Ribosome-binding factor A from the Parcubacteria group posed a problem of mixed chemistry. The site ran across helices crowded with acidic and basic side chains, with nonpolar patches on those helices and the neighbouring strands. A binder had to cover the greasy surface while accommodating the charges around it, and this 71-residue minibinder approached it with two helices.

The target sequence was: MATLRRIERINQLVREEVTKIIDRELEFPDGTLVTITRVAASLDALHANVYFSALGMTAEDALAELEKNIYHIQQMVNRRLRMRPVPKIRFAPDVEEENRERVERSLAAAKREDEGKL

The starting binder was: DEEKEKLKRTLNKKLRMNRLELKAKKQVVKEFISAGAKSEKDKKSIASLENMIEIVSQDIGKLEEQLAELS

This is the structural model for those sequences.
């Protein structure tokens, strides 16, 4: 119970910090979006799977960009998290992505509407 | 000063994209609800989308905080 609550807090903290790092340090193609959807840290907190979704680009392309930067991202995670040990992160696509086609259509419509406001 | 303004532009661009994602997912939820959303598959889809809406809302808030700190 207390250990599970601790791991949940770690998952949330890692998600928030990785999201901030990616926002500040990485550029994705215009019109695309990569979102960190959840984190699954191991019970000993030595490892964490960081799951993402991608809109406007393939998960494969998004993963490649994240992995190209993994060392830099890990170094920043190590500096920002005050916990010890700091989890070693690994990115993975969130394969339980439902309704992608509907969301992509709605996003395209929202983008057209936003551009039309110019 | 130049680095600060570049970061502001980068974060504003990401904020815009997150807001578009939020709008898009909310529209899909609205479509499910308008169609009646009676199956367990439809209810699961709505729950999944609402979880993502919460995540994206949190990310928007963090972007706004970062931008406020840069002002």

All structures and binding outcomes described here came from computation, and none was measured.

## F32Y

Variant F32Y was predicted to preserve affinity. In the binder's first helix, Phe32 had rested against the target's Asn99 and Arg102. Tyrosine stayed against Arg102 and hydrogen-bonded to both, while binder Glu31 gained a salt bridge to Arg102. However, binder Ser45 lost its hydrogen bond to Asn99, so the gains and losses may have cancelled. The parent sequence kept Phe32.

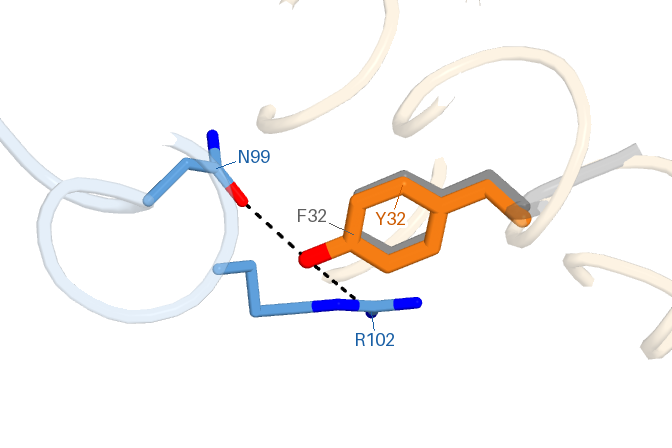
F32Y beside target Asn99 and Arg102, with the old side chain gray, the new one orange and target residues blue. Dashes in these pictures mark polar contacts in a single prediction; some don't hold up in repeat predictions, and the text doesn't count them.

## L63A

Where L63A was made, predicted affinity fell. Leu63, in the second helix, had leaned on the target's Asp23, and alanine made no lasting contact. Binder Leu11 also left Asp23 and Thr10 lost its bond to target Glu27, although binder Lys14 gained a salt bridge to Asp23. The leucine probably supported packing across this end of the interface, and it was retained.

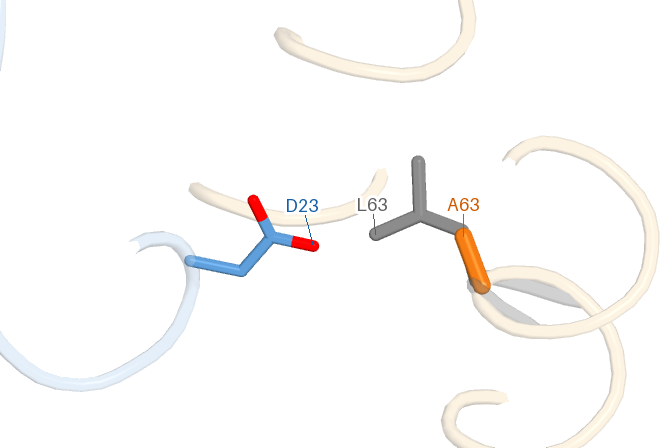
L63A shown with target Asp23.

## R16K

In this binder, R16K left modelled binding essentially unaltered. Lysine reproduced the salt bridge from this first-helix position to the target's Asp114, suggesting that either positive group would serve. Nearby, binder Leu20 lost some packing, with no evident net cost. Arg16 stayed.

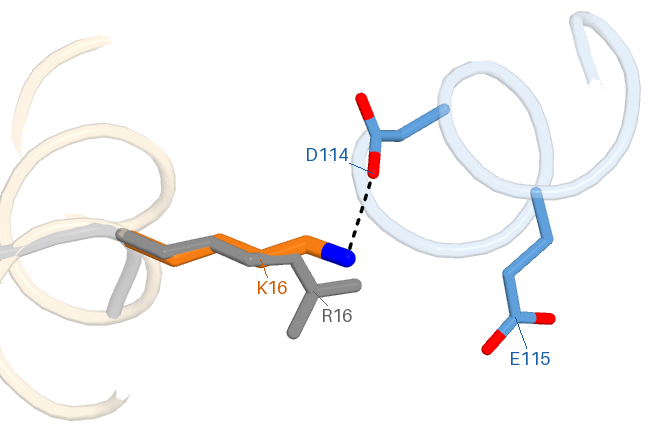
R16K near target Asp114 and Glu115.

## L7E

When L7E was introduced, the prediction was impaired binding. Leu7, early in the first helix, had lain against the target's Arg24. Glutamate kept that contact and added a salt bridge, and binder Lys62 paired with target Glu16, but binder Thr10 lost its hydrogen bond to Glu27. Exposed ion pairs often repay little of the cost of shedding water, which may explain why they did not help. The swap was dropped.

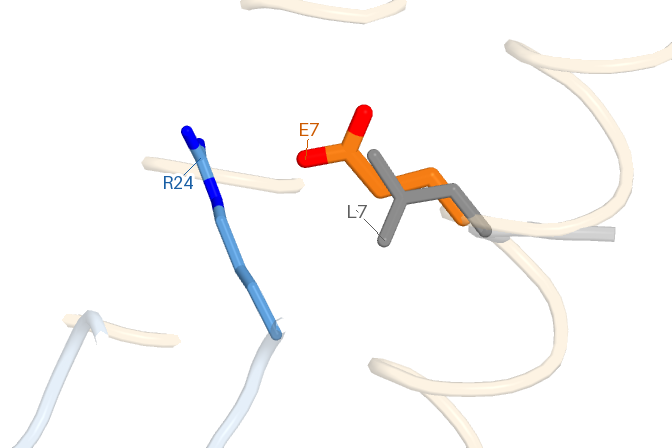
L7E beside target Arg24.

## L7Y

Changing the same leucine with L7Y also loosened the predicted hold. Tyrosine still touched the target's Arg24, but binder Leu11 came away from Asp23, Lys14 lost its bond to the Ile22 backbone, and Thr10 again released Glu27. With both a charged and an aromatic replacement faring worse, leucine seemed to suit the local packing better, and it remained.

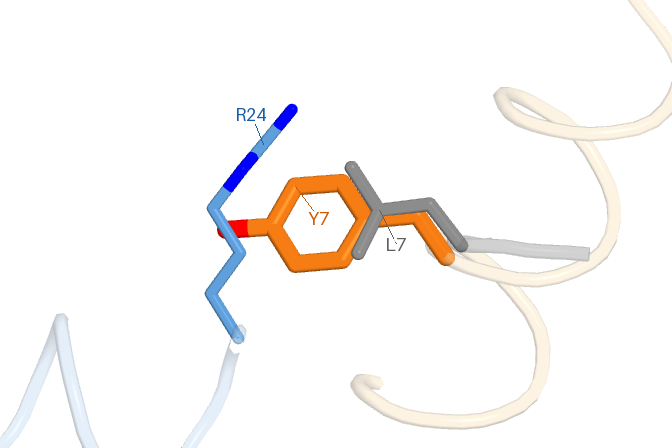
L7Y beside target Arg24.

## L20K

Variant L20K gave a large predicted loss of affinity. Leu20, midway along the first helix, had nestled against the target's Ala110, Lys111 and Asp114. The variant could not be placed reliably, so its contacts were unknown. Most likely a charged amine was unwelcome on a patch formed by alanine and the hydrocarbon stems of its neighbours. The parent sequence was unchanged.

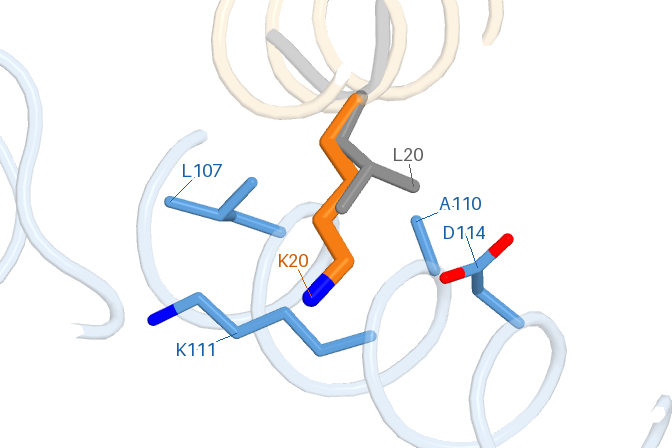
L20K overlaid on the earlier design's pose, with target Leu107, Ala110, Lys111 and Asp114.

## V28D

Variant V28D was classed as strongly affinity-lowering in the prediction. Val28, further along the first helix, had sat against the target's Arg102 and Val103. With aspartate, no trustworthy binding mode emerged. Despite the nearby arginine, the position probably needed a snug nonpolar fit that a carboxylate could not supply. Val28 was kept.

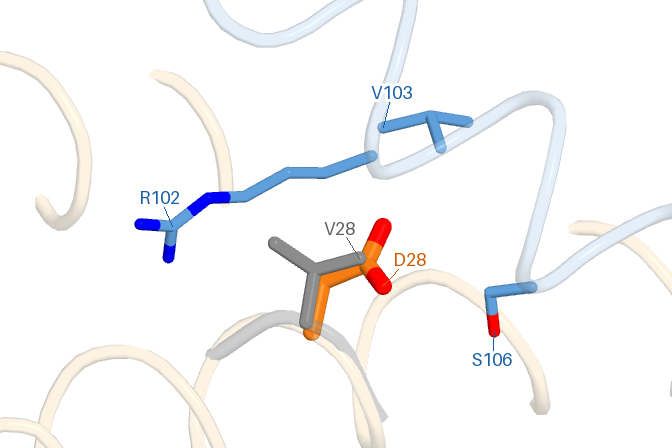
V28D superimposed on the earlier design's pose, with target Arg102, Val103 and Ser106.

## T10R

Where T10R was made, predicted affinity climbed. Thr10, in the first helix, had hydrogen-bonded to Glu27 in a target loop. Arginine formed a salt bridge there, lay along the target's Arg24 and hydrogen-bonded to its backbone. Binder Leu11 also reached Arg24, though Lys14 lost its bond to the Ile22 backbone. Arginine's reach plausibly let it engage both the acidic loop and the adjoining helix end. T10R entered the parent sequence.

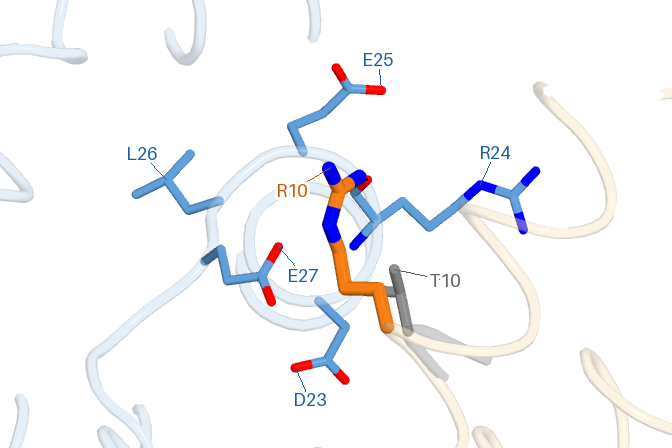
T10R beside the target stretch from Asp23 to Glu27.

## L63F

In the new parent, L63F sharply reduced predicted binding. Phenylalanine still met the target's Asp23, but binder Leu7 lost Arg24, and Leu11 lost both Asp23 and Arg24. New contacts appeared far away, at target Glu98 and Asn99, as though the ring had tilted the binder. Taken with L63A, this suggested that position 63 needed something close to leucine's size. Leu63 stayed.

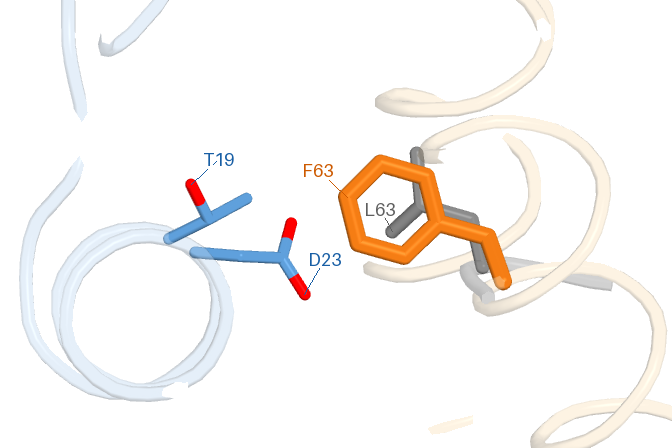
L63F with target Thr19 and Asp23.

## V28F

With V28F introduced, the computed verdict was severe impairment. Valine's fit against the target's Arg102 and Val103 gave way to a complex too uncertain to interpret. Since both aspartate and phenylalanine fared badly, the position appeared to demand compactness as well as nonpolar character. The swap was discarded.

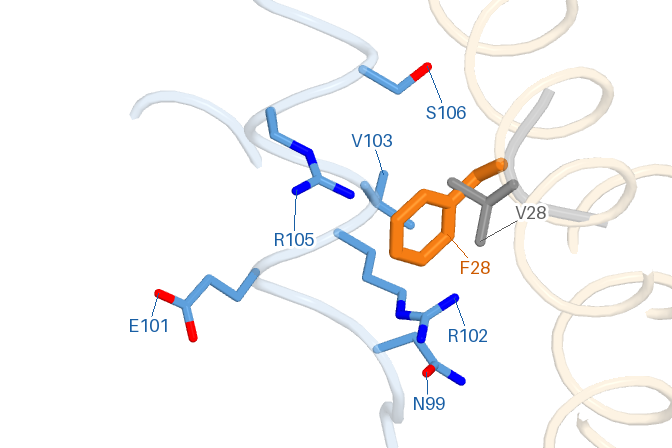
V28F laid over the earlier design's pose, among target residues including Arg102, Val103 and Ser106.

## Q27Y

The change Q27Y made the predicted hold neither tighter nor looser. Gln27, in the first helix, only grazed the target's Ser106, and tyrosine did the same. The position was probably too peripheral for a ring to find useful surface, and Gln27 remained.

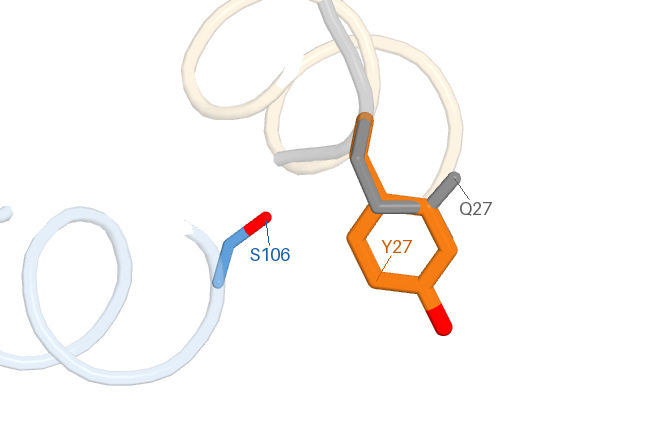
Q27Y near target Ser106.

## M17R

Variant M17R led to a steep drop in predicted affinity. In the parent, Met17 of the first helix lay on the target's Gly31, Thr32 and Leu33, where a loop entered a strand. Arginine merely skimmed that region, including the acidic Asp30. A flexible nonpolar chain presumably settled there in a way that a hydrated guanidinium could not. A new hydrogen bond from binder Gln58 to target Arg15 did not compensate, and Met17 was retained.

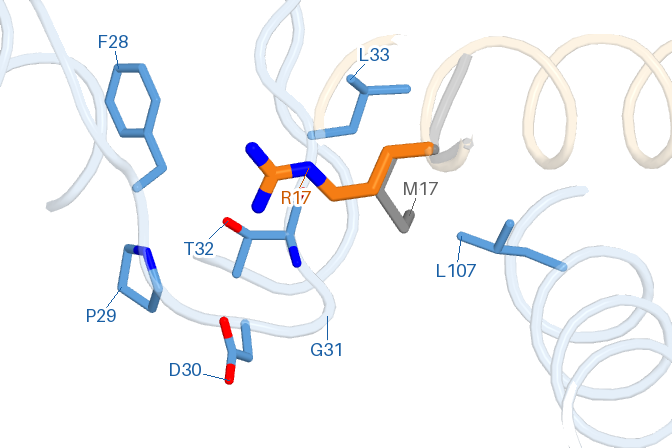
M17R beside target Phe28 through Leu33, and Leu107.

## K62L

Variant K62L came out as affinity-enhancing in the model. Lys62, in the second helix, had no persistent partner, whereas leucine settled onto the target's Thr19 and Lys20. Binder Lys14 regained the Ile22 backbone and Gln58 bonded to Arg15, although Leu11 left Arg24. Threonine's methyl and lysine's stem offered nonpolar surface, and the swap may also have removed repulsion from the target lysine. K62L was carried forward.

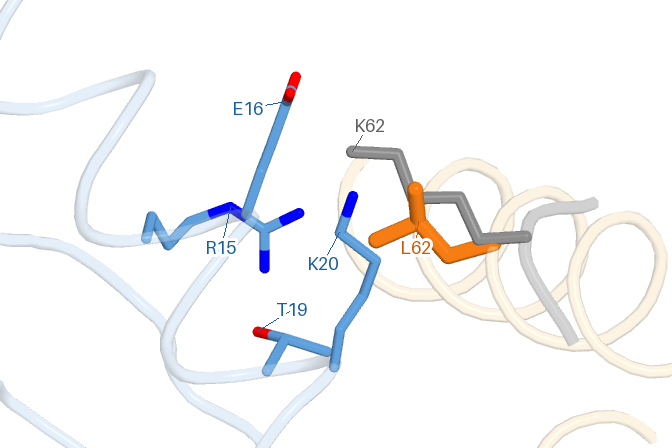
K62L with target Arg15, Glu16, Thr19 and Lys20.

## L62W

Where L62W was then made, predicted affinity held about level. Tryptophan kept the target's Thr19 and Lys20 and spread onto Arg15 and Glu16, while binder Gln66 lost its contact with Lys20. The patch seemed to accept a larger hydrophobe without rewarding it, so the parent sequence kept Leu62.

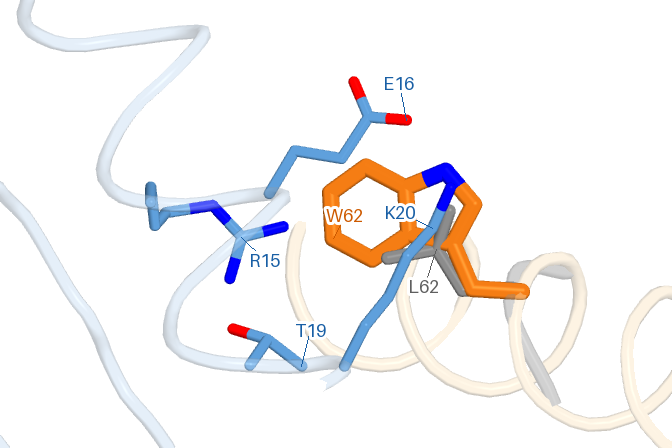
L62W with target Arg15, Glu16, Thr19 and Lys20.

## S45L

In this binder, S45L greatly weakened modelled binding. Ser45, in the second helix, had hydrogen-bonded to Asn99 in a target loop, and the leucine variant had no dependable placement. That bond had vanished in F32Y without a net penalty, albeit with other bonds to replace it, so crowding by leucine may have mattered as much as the missing hydroxyl. Ser45 stayed.

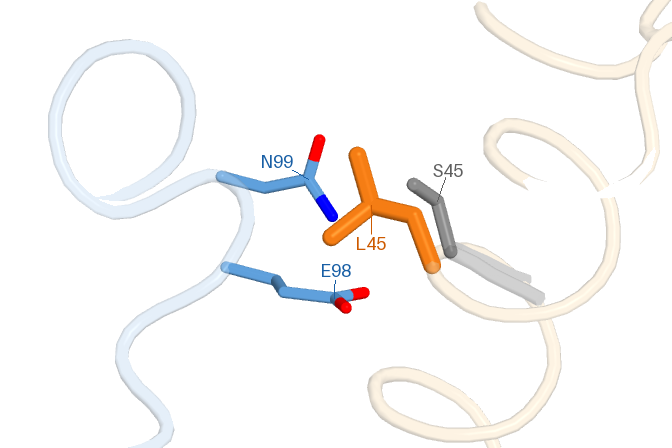
S45L overlaid on the earlier design's pose, with target Glu98 and Asn99.

## E21A

When E21A was introduced, the prediction was improved binding. Glu21, in the first helix, had pressed on Leu33 and Leu55 in the target's strands and hydrogen-bonded to Thr35. Alanine only brushed the leucines, while binder Met17 gained contact with target Leu107. Holding a carboxylate among leucines had probably cost more in lost hydration than the hydrogen bond returned. E21A joined the parent sequence.

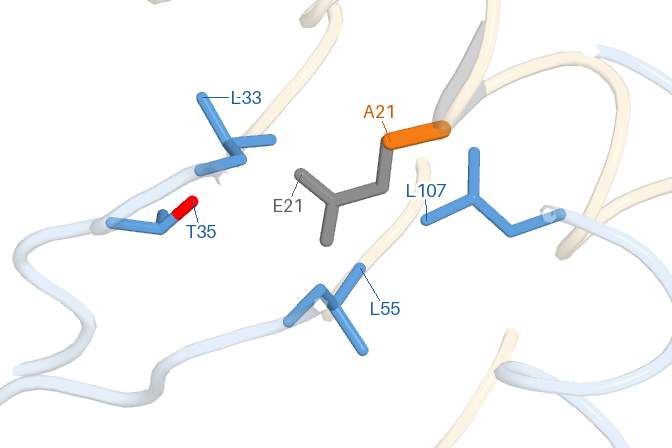
E21A among target Leu33, Thr35, Leu55 and Leu107.

## K25W

The K25W swap had no clear effect on the predicted hold. Lys25, a helical turn beyond Ala21, had touched the target's Val103, and tryptophan reached Leu55 as well. The contacts did not explain why this extra nonpolar coverage brought no gain. Lys25 was kept.

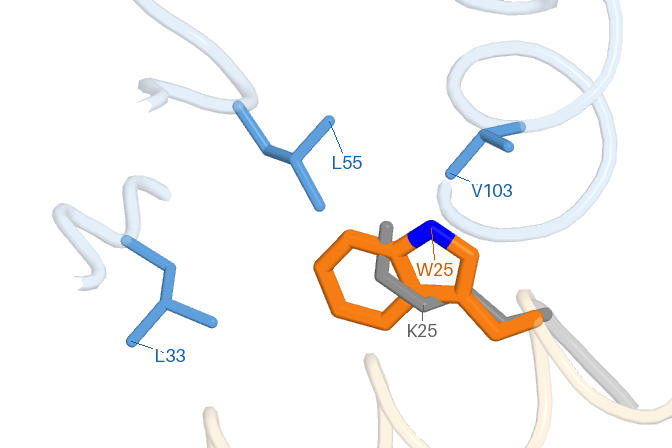
K25W with target Leu33, Leu55 and Val103.

## The resulting design and the site's preferences

The best design combined T10R, E21A and K62L. It was predicted to bind far better than the starting binder, with a confidently modelled interface.

Its sequence was: DEEKEKLKRRLNKKLRMNRLALKAKKQVVKEFISAGAKSEKDKKSIASLENMIEIVSQDIGLLEEQLAELS

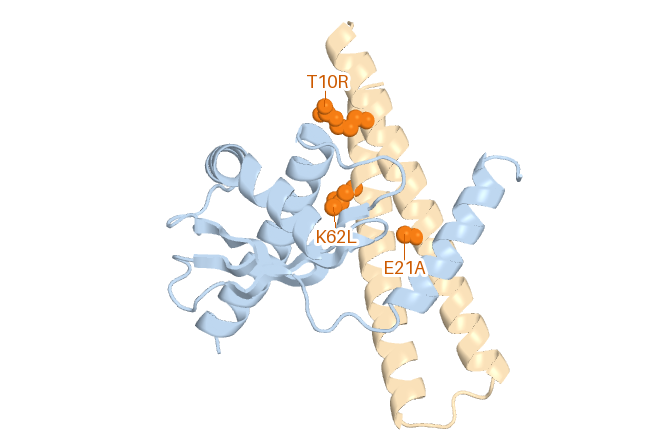
The final complex, with the target pale blue, the binder pale orange and the side chains that differ from the start as orange spheres.

The predictions favored a nonpolar face along the binder's first helix: Met17 on the target's Gly31, Thr32 and Leu107, Leu20 on the patch around Ala110, and compact Val28 against Arg102 and Val103. Facing the target's leucines, position 21 did better as alanine than as glutamate. At the other end, leucine was preferred at binder positions 7 and 63, against target Arg24 and Asp23, and either leucine or tryptophan served at 62, over Thr19 and Lys20.

Among polar groups, the models favored Arg10 reaching the target's Glu27 and the Arg24 backbone, accepted either arginine or lysine at 16 opposite Asp114, and preferred small Ser45 beside Asn99. Binder positions 25, 27 and 32 tolerated the aromatic swaps tried without benefiting. The changes to avoid were charged residues at 17, 20 and 28, added bulk at 28, 45 and 63, trimming 63 to alanine, and glutamate or tyrosine at 7. Even on this highly charged surface, a new salt bridge or a bigger side chain did not by itself improve predicted binding.